# Pairing a minibinder with a BPL/LPL catalytic domain

This site offers an exposed strand edge, whose backbone needs hydrogen-bond partners, flanked by hydrophobic side chains and a glycine-rich loop. A binder has to satisfy the polar backbone while covering the uneven surface on either side. The target is a BPL/LPL catalytic domain-containing protein from unclassified Verrucomicrobiota, possibly one domain of a longer chain.

Target sequence: MFHELIVIDDPTPRPGPLNMAVDEVLLTTARAAILRFYRWNAPSVSFGYCVRFDEAREIAGNRDVVRRWTGGGIVPHGEDLTYSIMSAENF

Starting 64-residue minibinder: LKIEPGEVRVKWPKNDEDNQYVIGEAEVNVNGRRIIRPAKFLKLRVDGITRYLAMVSIPKEELQ

The two are predicted to dock like this:
């Protein structure tokens, strides 16, 4: 699956919904594989596509919450290293 | 947190036609350390092309 990877390090902390929207846009429009590092502007919780909002809200407490396209469980953000990787079969 | 741009590699997942999620691997270089993690890719078919998205979170305590 390819020989080129574009690395983006976004220095600006952003709200979770924006971070997820960027992932979606790049997933659907990228013409090369992308690995993007990004930062969160507030303590946040992301939860996988199939996780119930009620469960995520309860675990998040006062933190922001956002649903992500990827699977998996409930993940805290803010002081973590977060990155996303996008590709397509014909890259 | 200091990200070293020269040592980023990805082992891309094999396309498993029956699974919506497929496993690959990402290697990044952070604070002078090579960090290798499984990356669980969502597989989506968009306009006849299979596309992949994974997100990886490494807790702060694992970066120390």
């Amino acid at each position: 699956m390819f020989h080129e990877l574009i690395v983006i390090d976004d220095p600006t902390p952003r709200p979770g919904p924006l971070n997820m929207a960027v992932d979606e846009v790049l997933l659907t429009t990228a013409r090369a594989a992308i690995l993007r590092f990004y930062r969160w502007n507030a303590p946040s919780v992301s939860f996988g596509y199939c996780v119930r909002f009620d469960e995520a809200r309860e675990i998040a407490g006062n933190r922001d919450v956002v649903r992500r396209w990827t699977g998996g469980g409930i993940v805290p953000h803010g002081e973590d290293l977060t990155y996303s990787i996008m590709s397509a079969e014909n890259f | 947190l200091k990200i070293e741009p020269g040592e980023v590699r990805v082992k891309w997942p094999k396309n498993d036609e029956d699974n919506q999620y497929v496993i690959g691997e990402a290697e990044v270089n952070v604070n002078g350390r090579r960090i290798i993690r499984p990356a669980k890719f969502l597989k989506l078919r968009v306009d006849g092309i299979t596309r992949y998205l994974a997100m990886v979170s490494i807790p702060k305590e694992e970066l120390q």

All structures and binding changes described here come from computation, not experiment.

The binder's fourth strand pairs with the target's backbone at Leu81, Tyr83, Ile85 and Ser87. Each variant makes one mutation in the binder and is compared with the baseline, the best design up to that point.

## 1. E27T

E27T is predicted to stabilize the complex. Neither glutamate nor threonine at this second-strand position keeps steady contact with the target. Threonine generally favors strands, so it may support the binder's fold, but the contacts offer no clear explanation. The mutation joins the baseline.

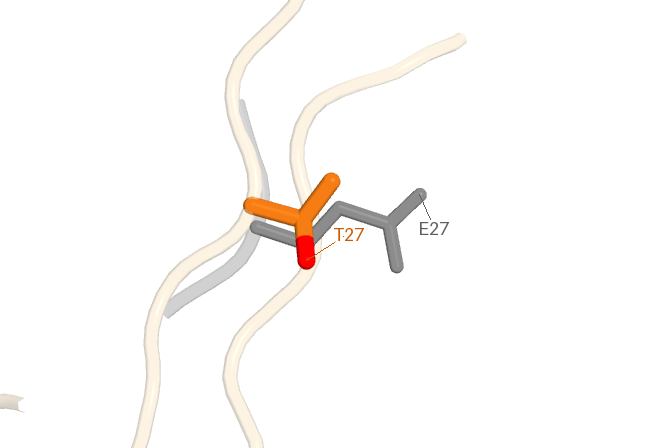
E27T, with no target residue near enough to draw; close-ups show the old side chain in gray, the new in orange and target residues in blue. Throughout, dashed lines are the polar contacts of just the one model drawn; a bond that most other predictions lack is treated as absent in the text.

## 2. A54M

The model predicts that A54M destabilizes the complex. Methionine keeps this fourth-strand position's backbone hydrogen bond to target Ile85 and adds packing against the target's Tyr83, Ser84 and Ile85. However, binder Val10 loses target Leu5 and Ile85, so the local gain may be outweighed elsewhere.

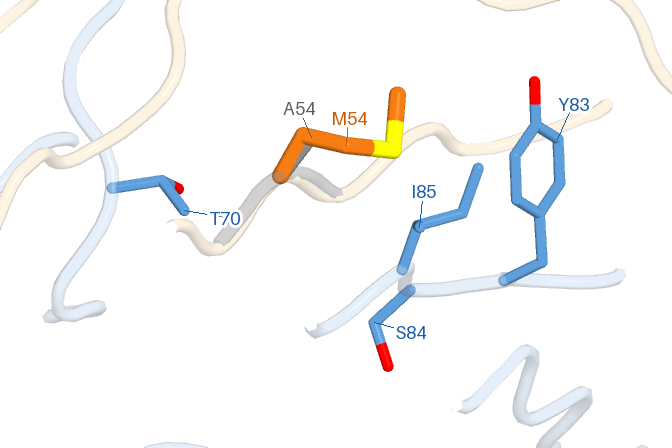
A54M beside target Thr70, Tyr83, Ser84 and Ile85.

## 3. R37M

R37M is also predicted to destabilize the complex. The third-strand arginine only grazes target Tyr83, whereas methionine lies against the target's Leu35, Phe37 and Tyr83. That is a reasonable hydrophobic match, but the binder shifts and its Val8 loses target Val7 and Leu35. The rearrangement may cost more than the new packing returns.

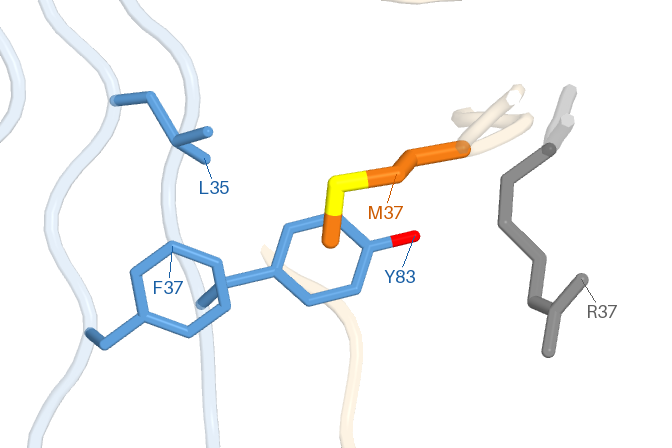
R37M with target Leu35, Phe37 and Tyr83, the old binder superimposed on the new pose.

## 4. L63A

With L63A, the predicted destabilization is large. Both side chains touch target Leu81 from the binder's C-terminal loop, but alanine offers much less hydrophobic surface. The salt bridge from binder Lys60 to target Glu79 also disappears, suggesting that leucine helps seat this end of the binder.

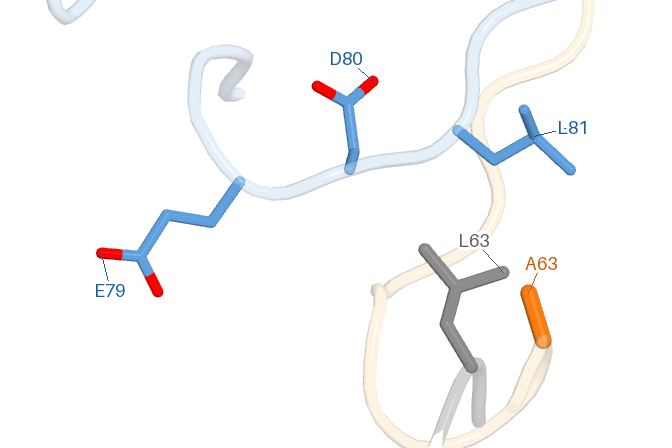
L63A near target Glu79, Asp80 and Leu81.

## 5. W12F

W12F destabilizes the modelled complex. From a binder loop, tryptophan reaches the target's Phe2, Ala33, Ile85 and Ser87, while phenylalanine holds no lasting contact. The smaller ring probably cannot span the same surface.

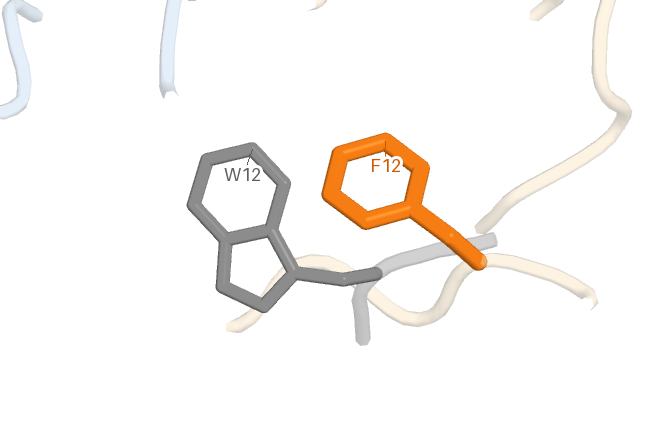
W12F, with the old binder overlaid on the new pose and no target residue close enough to show.

## 6. K40Y

K40Y is predicted to stabilize the complex strongly. Lysine, on the third strand, scarcely meets target Gly72. Tyrosine rests against the target's Arg68, Thr70, Gly71, Gly72 and Val75. Glycines leave the backbone exposed, which likely suits a flat ring, and removing a positive charge near target Arg68 may also help. Elsewhere, binder Pro5 gains the target's Leu35 and Phe37 as binder Val8 loses contacts. The baseline now carries E27T and K40Y.

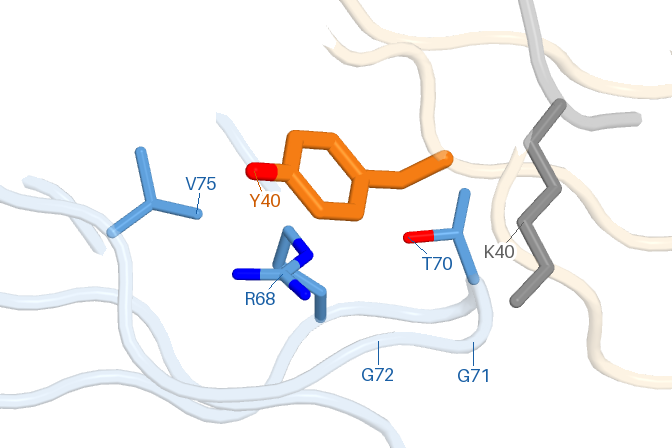
K40Y against target Arg68, Thr70, Gly71, Gly72 and Val75.

## 7. L53F

The prediction for L53F is a less stable complex. Leucine, on the fourth strand, sits against the target's Leu27, Thr70 and Met86. Phenylalanine keeps these and adds target Asp23 and Ser84, while binder Arg51 loses target Thr28. The added neighbors are polar, so the ring may bring bulk without useful hydrophobic burial.

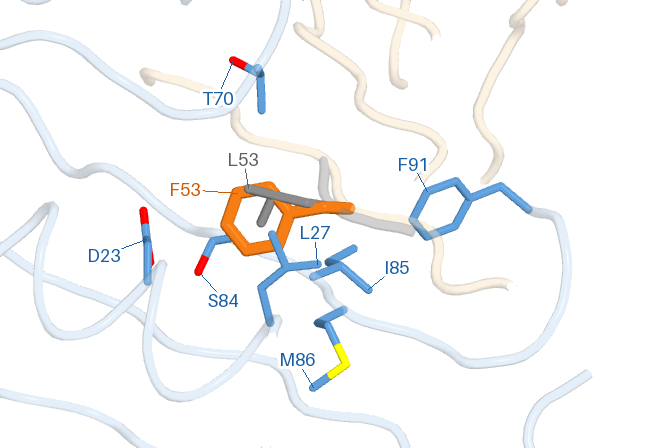
L53F among target Asp23, Leu27, Thr70, Ser84 and Met86.

## 8. A54G

A54G is predicted to destabilize the complex severely. The backbone hydrogen bond to target Ile85 survives, but the packing that alanine makes with target Phe91 in this baseline is gone. Binder Pro5 also leaves the target's Leu35, Phe37 and Tyr83. Glycine probably both removes useful nonpolar surface and loosens the pairing strand.

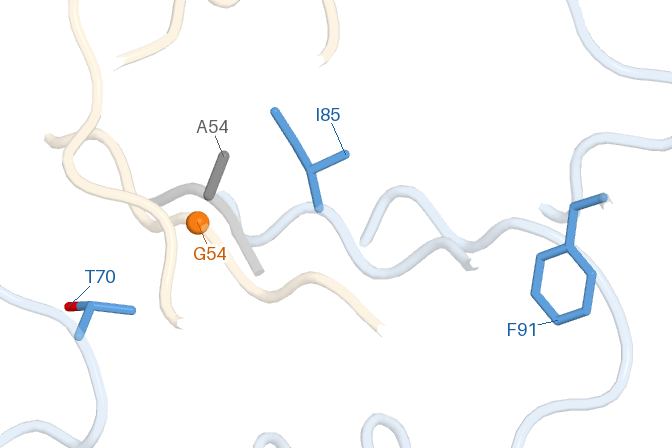
A54G near target Thr70, Ile85 and Phe91.

## 9. M55F

A large predicted destabilization follows M55F. The fourth-strand methionine fits against the target's Arg68, His77 and Thr82. Phenylalanine retains the latter pair but exchanges target Arg68 for Val75 and Ser84, and the binder's first-strand contacts rearrange. A flexible chain seems to fit this partly polar recess better than a rigid ring.

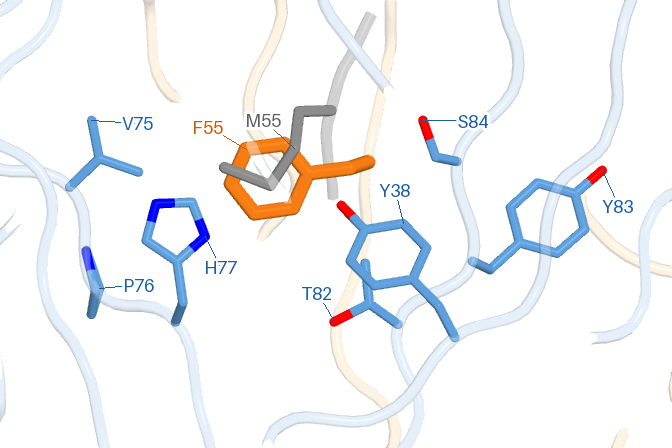
M55F among target Val75, His77, Thr82 and Ser84.

## 10. Y21A

Y21A sharply destabilizes the predicted complex. The second-strand tyrosine covers the target's Tyr49, Cys50, Thr70 and Gly71, whereas alanine only brushes target Gly71 and Gly72. Binder Tyr40 loses both glycines, and binder Phe41 loses its backbone hydrogen bond to target Gly71. Tyr21 thus appears to hold neighboring binder residues against the loop.

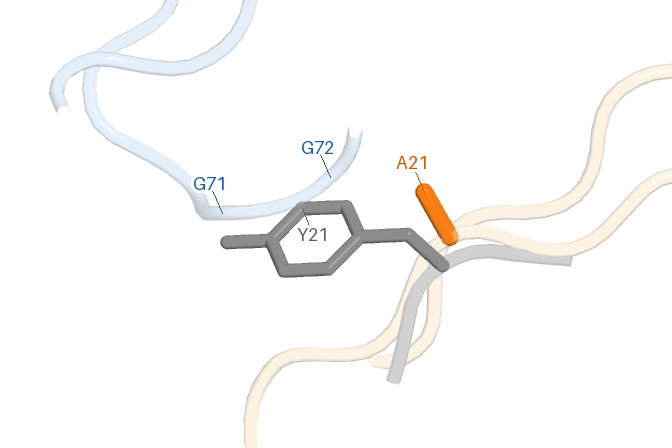
Y21A near target Gly71 and Gly72, with the old binder superimposed on the new pose.

## 11. A54L

A54L leaves predicted stability essentially unchanged. Leucine preserves the backbone bond to target Ile85 and the contact with target Phe91, and adds packing on the target's Tyr83 and Ile85. There appears to be room for a larger hydrophobic group, with little reward for filling it. The baseline keeps alanine.

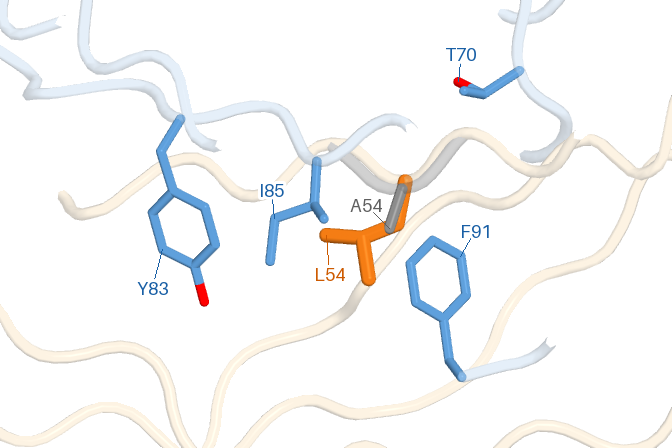
A54L beside target Tyr83, Ile85 and Phe91.

## 12. K60T

K60T neither stabilizes nor destabilizes the modelled complex appreciably. In the C-terminal loop, lysine's salt bridge to target Glu79 gives way to hydrogen bonds with the backbone of the target's Glu79 and Asp80, while binder Leu63 loses target Leu81. The new bonds may offset these losses. Lysine stays in the baseline.

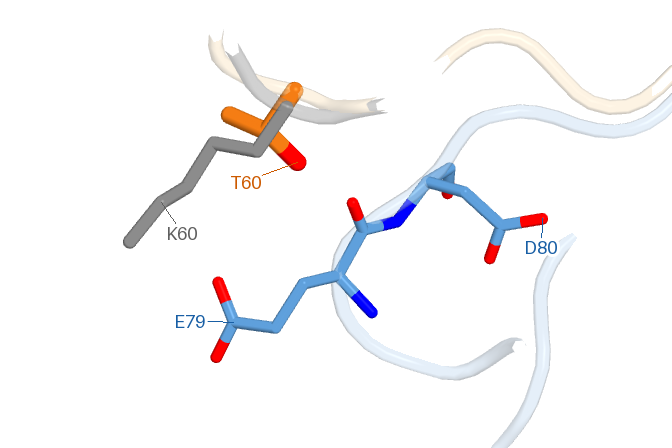
K60T beside target Glu79 and Asp80.

## 13. Y21D

The complex is predicted to be much less stable with Y21D. Aspartate touches target Gly71 but gives up tyrosine's contacts with the target's Tyr49, Cys50 and Thr70. It is probably too short to cover this patch, and its charge finds no partner to repay the loss of surrounding water.

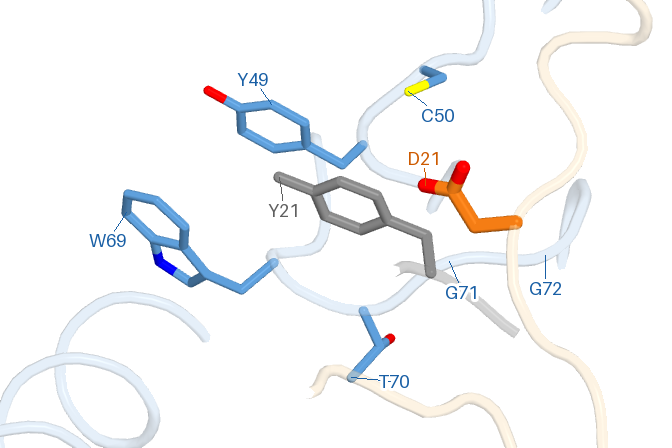
Y21D with target Tyr49, Cys50, Thr70 and Gly71.

## 14. A54E

A54E is predicted to destabilize the complex heavily. Glutamate maintains the backbone bond to target Ile85, but both this position and binder Val8 lose target Phe91. A carboxylate is likely a poor match for the hydrophobic surroundings that accommodate alanine and leucine.

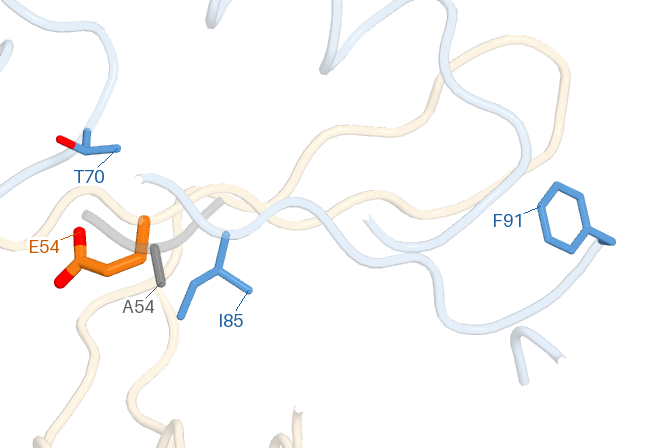
A54E next to target Thr70, Ile85 and Phe91.

## 15. Y21W

For Y21W, the model predicts substantial destabilization. Tryptophan packs against the target's Arg68 and Val75 and hydrogen-bonds to target Thr70 and the Gly71 backbone, but abandons target Tyr49 and Cys50. The binder shifts, and its Ile3 and Pro5 lose contacts. Like alanine and aspartate, tryptophan misses the patch that tyrosine covers, suggesting that shape matters beyond aromatic character.

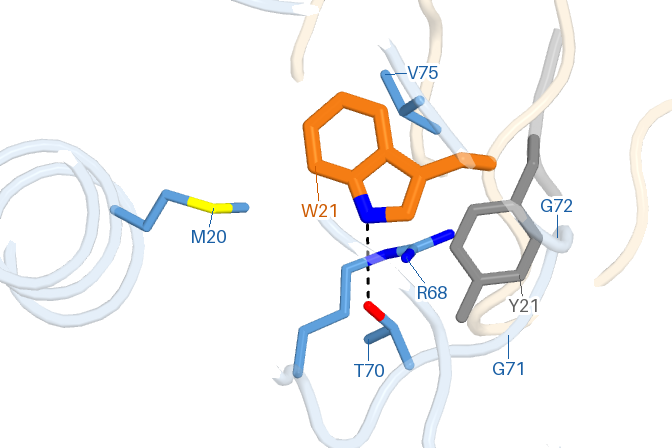
Y21W with target Arg68, Thr70, Gly71 and Val75, the old binder overlaid on the new pose.

## 16. A54F

Predicted stability is about level after A54F. Like leucine, phenylalanine packs against the target's Tyr83, Ile85 and Phe91 and keeps the backbone bond to Ile85. Size alone therefore seems an unlikely explanation for methionine's penalty, which arose on an earlier baseline. Alanine is retained.

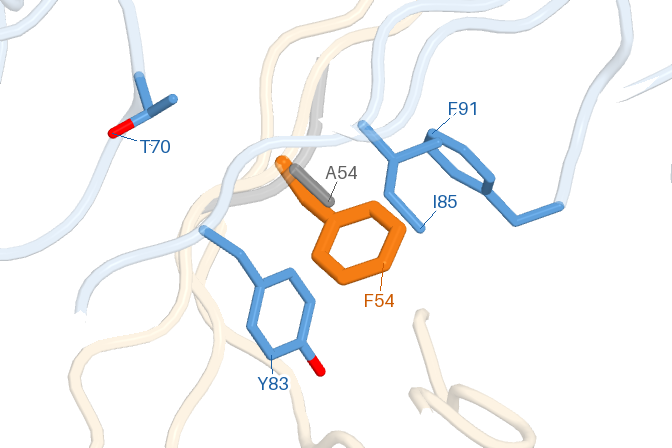
A54F against target Tyr83, Ile85 and Phe91.

## The resulting design

The best design combines E27T and K40Y. It is predicted to form a much more stable complex than the starting binder, with a confidently modelled interface.

Final sequence: LKIEPGEVRVKWPKNDEDNQYVIGEATVNVNGRRIIRPAYFLKLRVDGITRYLAMVSIPKEELQ

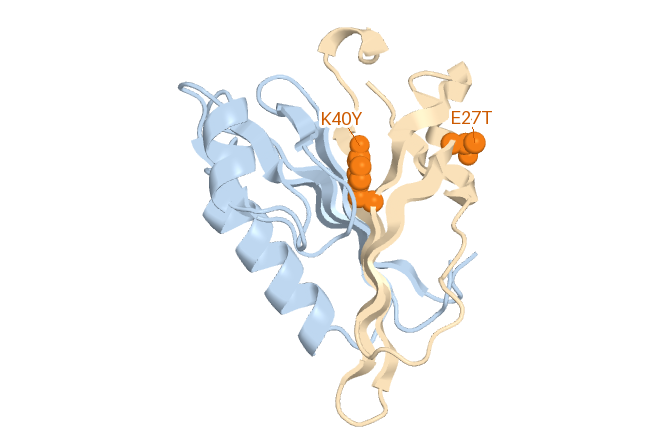
The whole final complex, with the target in pale blue, the binder in pale orange and the E27T and K40Y side chains as orange spheres.

## What this target wants

The predictions favor a binder strand whose positions 52, 54, 56 and 58 pair with the target's Ser87, Ile85, Tyr83 and Leu81. Along it, they prefer leucine at 53 and methionine at 55 to phenylalanine. Alanine suffices at 54, where leucine and phenylalanine are tolerated, methionine is unfavorable on the earlier baseline, and glycine and glutamate are strongly disfavored.

At the target's glycine-rich loop, the model favors tyrosines at binder positions 21 and 40. Tyr40 supplies the largest predicted gain, and Tyr21, which also reaches the target's Tyr49 and Cys50, far outperforms smaller, charged and larger replacements.

At the binder's periphery, the predictions support Trp12, Leu63 and Thr27, with either lysine or threonine at 60. They argue against shrinking the hydrophobic anchors, placing charge against nonpolar surface, and adding local contacts that shift the whole binder.